Scientist: The target is an anti-sigma factor antagonist from Arsenicicoccus piscis, possibly just one domain of it. The site is a mostly helical surface, with a nonpolar patch bordered by charged side chains.

Target sequence: MKLQITTADHEHLAVLAVTGEIDIATSTQLRQAIDEVVRAGAIDVVLDLRQVTFMDSSGLSVVVGRLKMLRRVDGRLSVVGADAKIRRIFEVTGLDQVVPLYDTVEEVPELGGHRPAPASRAGRDAGLIVEP

Starting minibinder sequence: SDDDDEQQEDMLYLMEWLKDEWKELEKILKKAKKKGKKKAAAEVREKLEMLKEFLRDVKKKFKKVLKKKKKRQ

Computed backbone of the complex, before any changes:
Amino acid sequence: MKLQITTADHEHLAVLAVTGEIDIATSTQLRQAIDEVVRAGAIDVVLDLRQVTFMDSSGLSVVVGRLKMLRRVDGRLSVVGADAKIRRIFEVTGLDQVVPLYDTVEEVPELGGHRPAPASRAGRDAGLIVEP
Amino acid sequence: SDDDDEQQEDMLYLMEWLKDEWKELEKILKKAKKKGKKKAAAEVREKLEMLKEFLRDVKKKFKKVLKKKKKRQ
Repeated sequence: MKLQITTADHEHLAVLAVTGEIDIATSTQLRQAIDEVVRAGAIDVVLDLRQVTFMDSSGLSVVVGRLKMLRRVDGRLSVVGADAKIRRIFEVTGLDQVVPLYDTVEEVPELGGHRPAPASRAGRDAGLIVEP
Repeated sequence: SDDDDEQQEDMLYLMEWLKDEWKELEKILKKAKKKGKKKAAAEVREKLEMLKEFLRDVKKKFKKVLKKKKKRQ
């Protein structure tokens, strides 16, 4: 068991802070932790991957399966703090289009209502896109 | 067990997602080649190669999960 997961509430977000490697030996722990917060009523879930050093296809399969589950209740799955290698995995697979990636939890907009927009990213927004 | 069943189901969903993304990237590549956009075509080819390797990885791990299930029967 090489995975540590802690949960915390941040406003309306259920934040799972993940430490270690997400692979075939540990991915079930991740799935169970997400299912637990959803069972407790969370519909806006954030995976904090700042301390994740490795993720393979078994880890990504958990992300896809839990995204599908959350969408049934009009929920959302977001990722914060993924390093360049993990970001590239989401980009290549196209999952970044349905699992938003942010640098920090504070950048995650609220689901519904008057949402704060994500902070501008260098090179992408360049200050041209109106943010709420 | 239920965890093994959920793991299998998640891997199947990922494989279907990756196959759909593959099909979309192939459409984009065909369009880029038709329009003579060499740089865009090269970028899509790189994504296709990486996606192919990831699809191989999930298929390999799926087979391992199936073998564990058979041993427990």

How do they meet?

Colleague: The binder uses two helices. Its Leu14, Trp17, Leu18 and Phe54 cover the patch around the target's Leu60, Ile89, Thr93 and Leu95. All structures here are models, and every binding outcome is a prediction drawn from them, not a measurement.

Scientist: What does the swap D10S do in the binder's first helix?

Colleague: It is predicted to destabilize the complex. Serine keeps the aspartate's contact with the target's Ser61 but loses its salt bridge to Arg66, which probably explains the cost. The starting design remains the current lead.

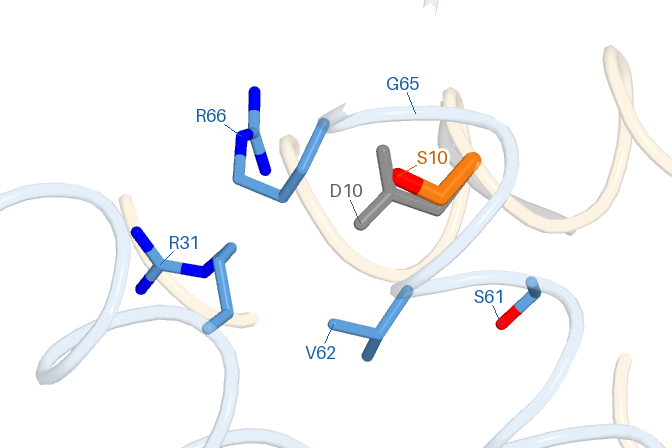
D10S near the target's Ser61 and Arg66, with the old side chain gray, the new one orange and target residues blue. In every panel, a dashed line is a polar contact in that particular model; the text goes by what most predictions agree on, which may be fewer bonds.

Scientist: And D10E, with V58Y in the second helix?

Colleague: Computed binding goes down. The longer glutamate keeps the bridge to the target's Arg66 and adds one to Arg31, while tyrosine touches Ser57 as valine does. However, the binder's Met11, Leu14 and Leu51 lose contacts. Disturbed packing may outweigh the added charge pairing, though neither swap can be singled out.

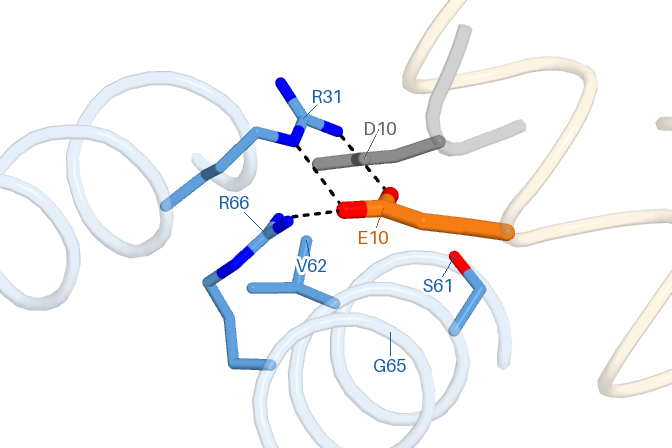
D10E with the target's Arg31, Ser61, Val62 and Arg66.

Scientist: What about E21R, in the first helix?

Colleague: That is a predicted gain, and it becomes the current lead. Glutamate simply rests against the target's Thr93. Arginine keeps that contact, reaches Gly94 and hydrogen-bonds to the backbone of Glu91 and Val92. Backbone carbonyls near a helix end likely suit its hydrogen-bond donors, which glutamate lacks. The binder's Lys47 also gains a salt bridge to Glu91, despite nearing the positive Arg88.

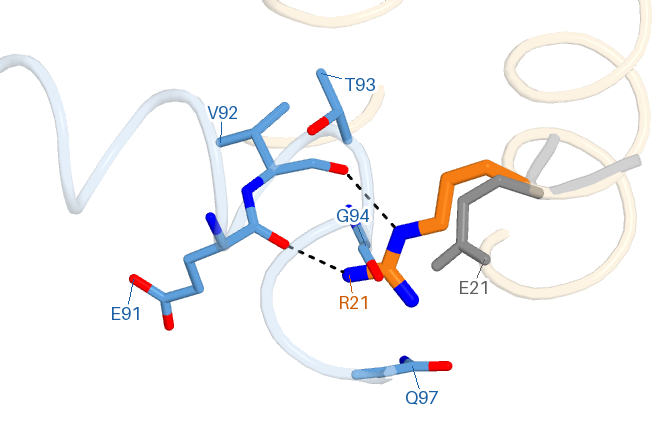
E21R beside the target's Glu91, Val92, Thr93 and Gly94.

Scientist: How does K61Y fare in the second helix?

Colleague: Computed binding is about the same, so it is not kept. Tyrosine trades lysine's salt bridge with the target's Asp56 for a hydrogen bond, stays against Ile24 and reaches Ser58. The binder's Asp57 loses its hydrogen bonds to Ser57 but also escapes the like-charged Asp56, so the effects may cancel.

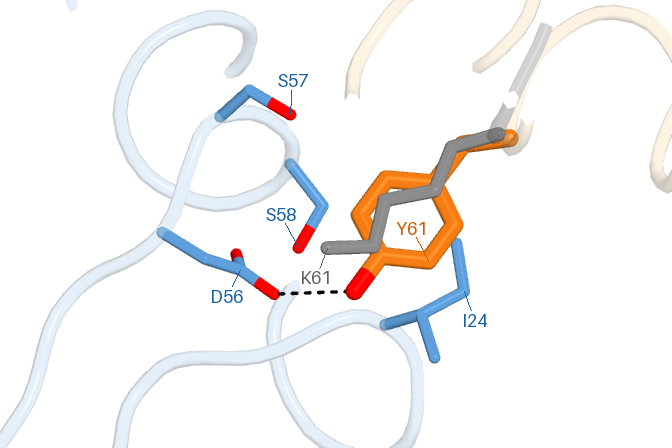
K61Y among the target's Ile24, Asp56, Ser57 and Ser58.

Scientist: Suppose a variant combines E24Q and K47Q?

Colleague: The prediction is essentially unchanged, and the current lead stays. Either residue at binder position 24 only grazes the target's Gln97. At 47, glutamine touches Val92, giving up both lysine's attraction to Glu91 and its repulsion from Arg88, plausibly an even trade.

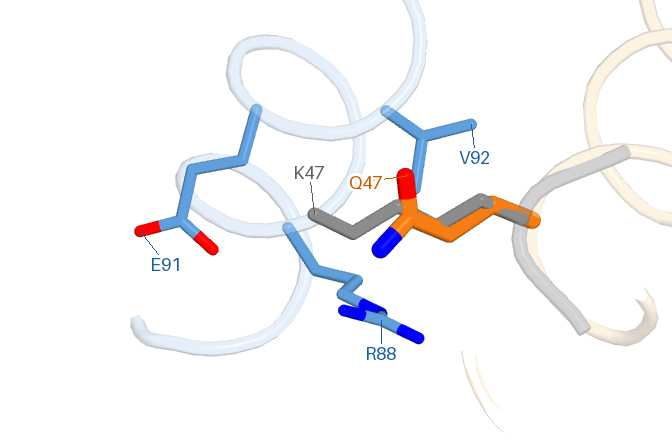
K47Q with the target's Arg88, Glu91 and Val92.

Scientist: What happens with M50E and F54I, both in the second helix?

Colleague: Together they are predicted to stabilize the complex, and both enter the current lead. Methionine lies against the target's Arg88 and Val92; glutamate keeps Val92 and forms a salt bridge with Arg88. Isoleucine only brushes Leu60, Ile89 and Thr93, where phenylalanine sits snugly. Elsewhere, the binder's Gln7 gains a hydrogen bond to Ser27, Lys64 meets Ile24, and Lys47 no longer crowds Arg88. The new bridge may help, or the smaller side chain may let the helices settle, but no variant separates these effects.

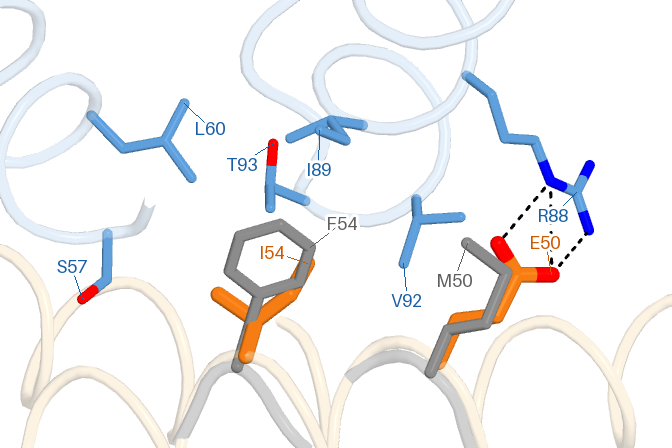
M50E and F54I facing the target's Leu60, Arg88, Ile89, Val92 and Thr93.

Scientist: And D20E with L25Y, back in the first helix?

Colleague: The pair is computed to be neutral and is left out. Neither acid at binder position 20 has a lasting target contact. Tyrosine turns leucine's glancing touch on the target's Val92 into closer contact and a backbone hydrogen bond. The binder's Lys47, though, loses packing against Glu91 and approaches Arg88 again, perhaps offsetting that.

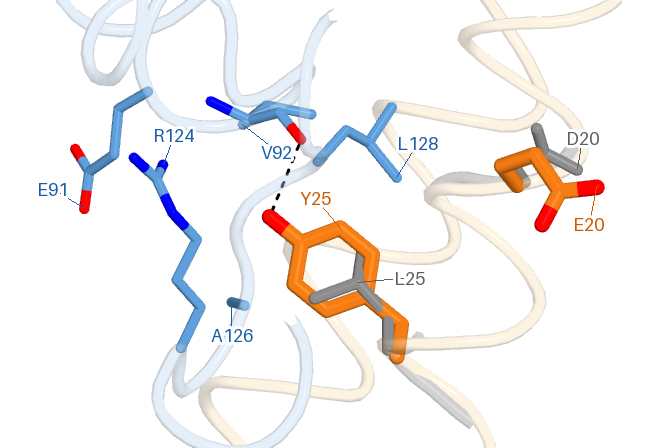
L25Y and D20E, with the target's Glu91, Val92 and Arg124.

Scientist: Does the charge reversal K64E matter?

Colleague: There is no clear predicted change, so lysine stays. Both side chains lean on the target's Ile24, presumably through their carbon stems, which would make the charge unimportant. The binder's Lys47 loses contact with Val92 without evident cost.

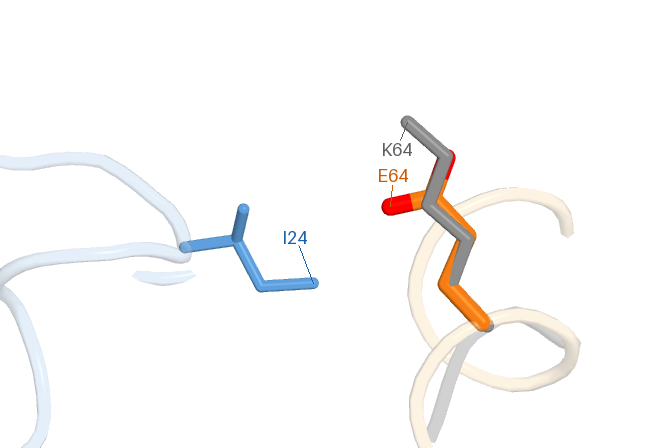
K64E next to the target's Ile24.

Scientist: What comes of D10T with L14Q?

Colleague: This variant is computed to be unfavorable. Threonine, like serine, keeps the target's Ser61 but loses the Arg66 bridge. Glutamine hydrogen-bonds to the Ser57 backbone yet gives up leucine's nonpolar contacts with Leu60 and Val64. The binder's Asp3 and Glu6 also shed contacts, while Lys61 gains hydrogen bonds. Both swaps could hurt, though leucine's share is not isolated.

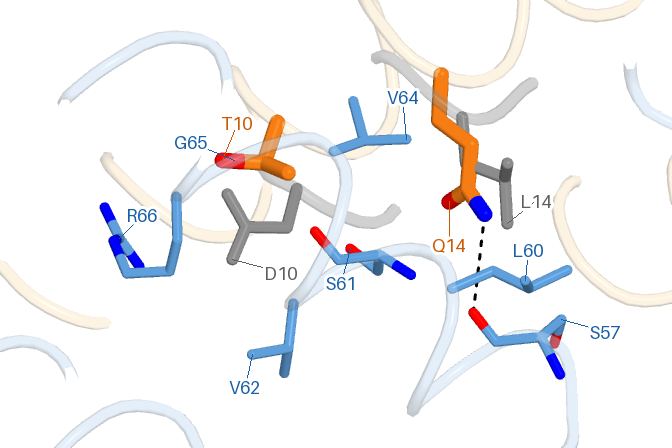
L14Q and D10T with the target's Ser57, Leu60, Ser61, Val64 and Arg66.

Scientist: How about L51G and D57E in the second helix?

Colleague: They bring a predicted loss. Glutamate behaves like aspartate, hydrogen-bonding to the target's Ser57 while close to the negative Asp56. Leucine covers Val92 and Thr93, whereas glycine scarcely reaches Val92, and the binder's Gln7, Met11 and Lys64 lose contacts too. Glycine is the likelier cause, since it removes nonpolar surface and tends to loosen helices, but the swaps come together.

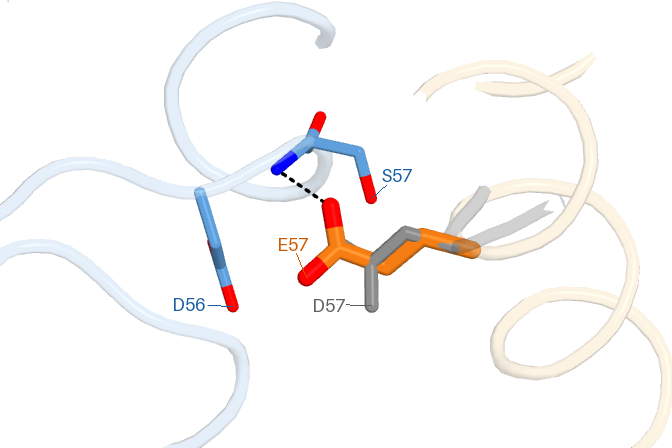
D57E beside the target's Asp56 and Ser57.

Scientist: What does Q7K do near the binder's N-terminus?

Colleague: Computed binding holds roughly level, and glutamine is retained. Lysine loses the hydrogen bond to the target's Ser27 and merely skims that region. The binder's Asp3 shifts its hydrogen bond from Gln32 to Thr28, and Met11 leaves Ser58. This edge appears adaptable.

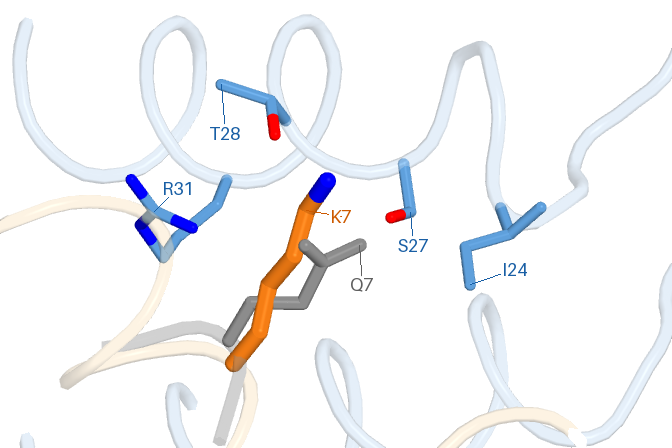
Q7K near the target's Ile24, Ser27, Thr28 and Arg31.

Scientist: And E6Q paired with E46R?

Colleague: Neither a gain nor a loss is predicted, so the current lead stands. Glutamine stays against the target's Arg31 but drops glutamate's bridge to Arg66. At 46, arginine puts positive charge near Arg88, which glutamate hardly reaches. The binder's Glu43 forms a bridge to Arg88 and may compensate, although it also nears the negative Glu91.

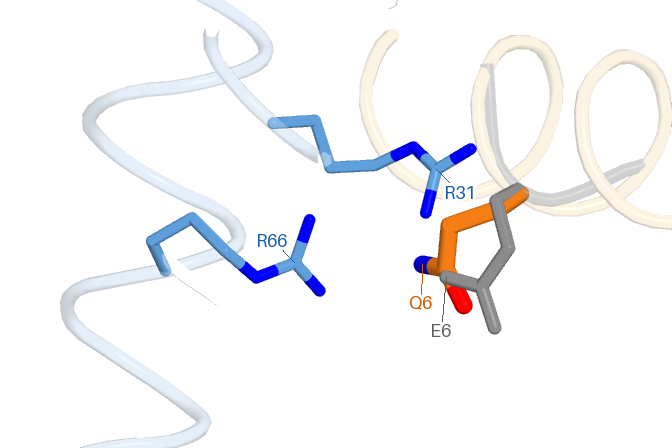
E6Q with the target's Arg31 and Arg66.

Scientist: What about D20A by itself?

Colleague: It is computed to make little difference and is not adopted. Neither aspartate nor alanine makes a persistent target contact, so there seems little to lose.

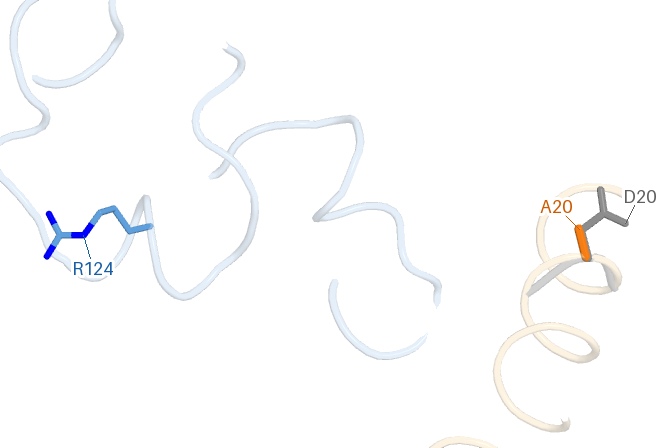
D20A, shown with the target's Arg124.

Scientist: How do K47H and K61N fare together?

Colleague: The complex is predicted to be about as stable, and both lysines remain. Histidine still touches the target's Glu91 and Val92, without the salt bridge. Asparagine stays against Ile24 and replaces the Asp56 bridge with hydrogen bonds to Asp56 and Ser57, while the binder's Lys64 slips off Ile24. As in the earlier variants at these positions, the positive charges appear dispensable.

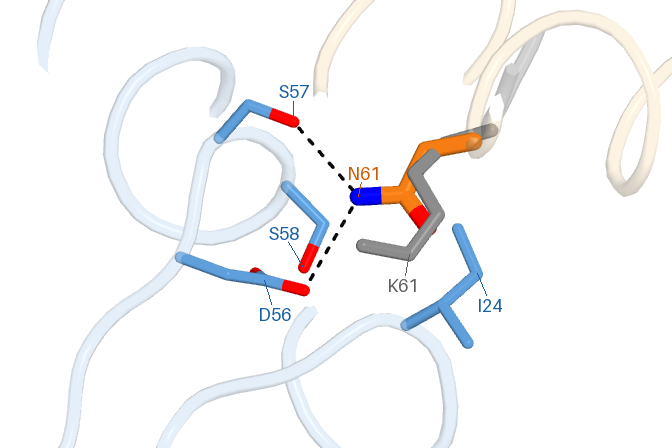
K61N among the target's Ile24, Asp56, Ser57 and Ser58.

Scientist: And D20L?

Colleague: Again, computed binding hardly moves, so aspartate stays. Leucine finds no stable partner on the target either. The binder's Gln7 loses its hydrogen bond to Ser27, another hint that this bond contributes little.

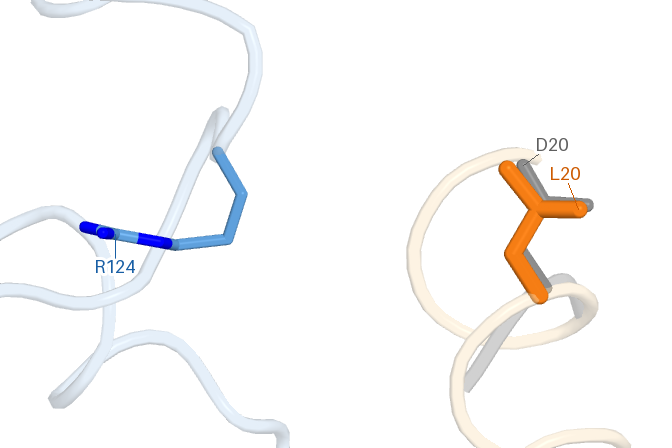
D20L, shown with the target's Arg124.

Scientist: What does R21F do?

Colleague: It brings a large predicted loss, with the caveat that the variant cannot be placed reliably on the target, so its contacts are unknown. Phenylalanine cannot supply arginine's hydrogen bonds to the target's Glu91 and Val92 backbone. But glutamate lacks those too and still gives a bound model, so the rigid, nonpolar ring may also fit poorly beside Thr93 and Gly94.

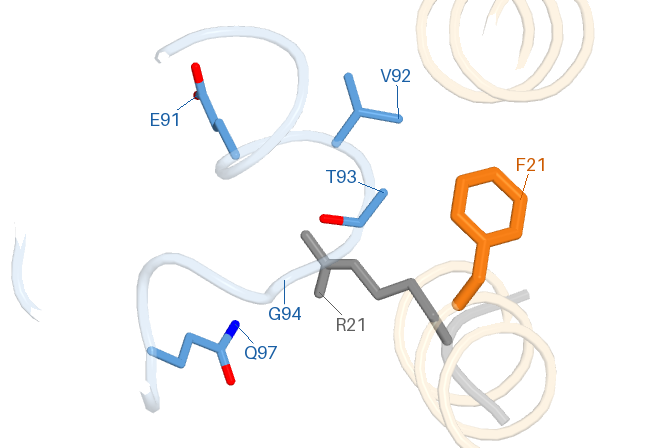
R21F laid onto the earlier design's pose, with the target's Glu91, Val92, Thr93 and Gly94.

Scientist: Which design comes out best overall?

Colleague: The one carrying E21R, M50E and F54I. It shows a large predicted gain over the start, with a confidently modelled interface.

Final sequence: SDDDDEQQEDMLYLMEWLKDRWKELEKILKKAKKKGKKKAAAEVREKLEELKEILRDVKKKFKKVLKKKKKRQ

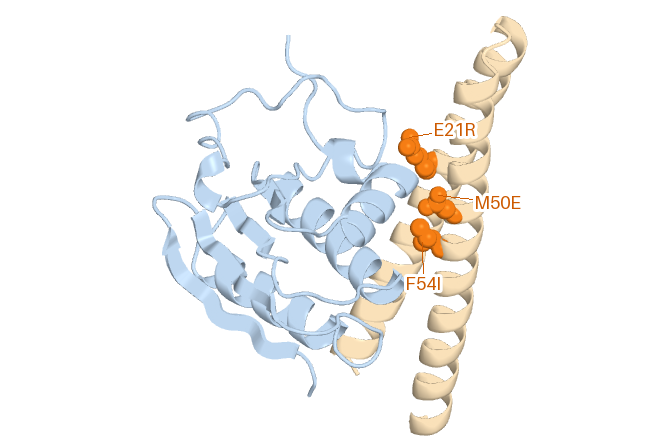
The whole final complex, with the target pale blue, the binder pale orange and side chains that differ from the start as orange spheres.

Scientist: So what does this target want from a binder?

Colleague: The predictions favor arginine at binder position 21, donating hydrogen bonds to the target's Glu91 and Val92 backbone, and aspartate at 10, paired with Arg66. They also favor glutamate at 50, facing Arg88, in combination with isoleucine at 54.

The modelled nonpolar core has the binder's Leu14 against the target's Leu60 and Val64, and Leu51 against Val92 and Thr93; support for both comes from paired swaps. The binder's Tyr13, Trp17 and Leu18 also line the interface but are never varied. Positions 7, 20, 47, 61 and 64 tolerate the substitutions tried.

The predictions argue against phenylalanine at 21, short neutral residues at 10 and, less certainly, glutamine at 14, glycine at 51 or the pairing of Glu10 with Tyr58. Extra hydrogen bonds and salt bridges seem to offer little when they come at the expense of the surrounding packing.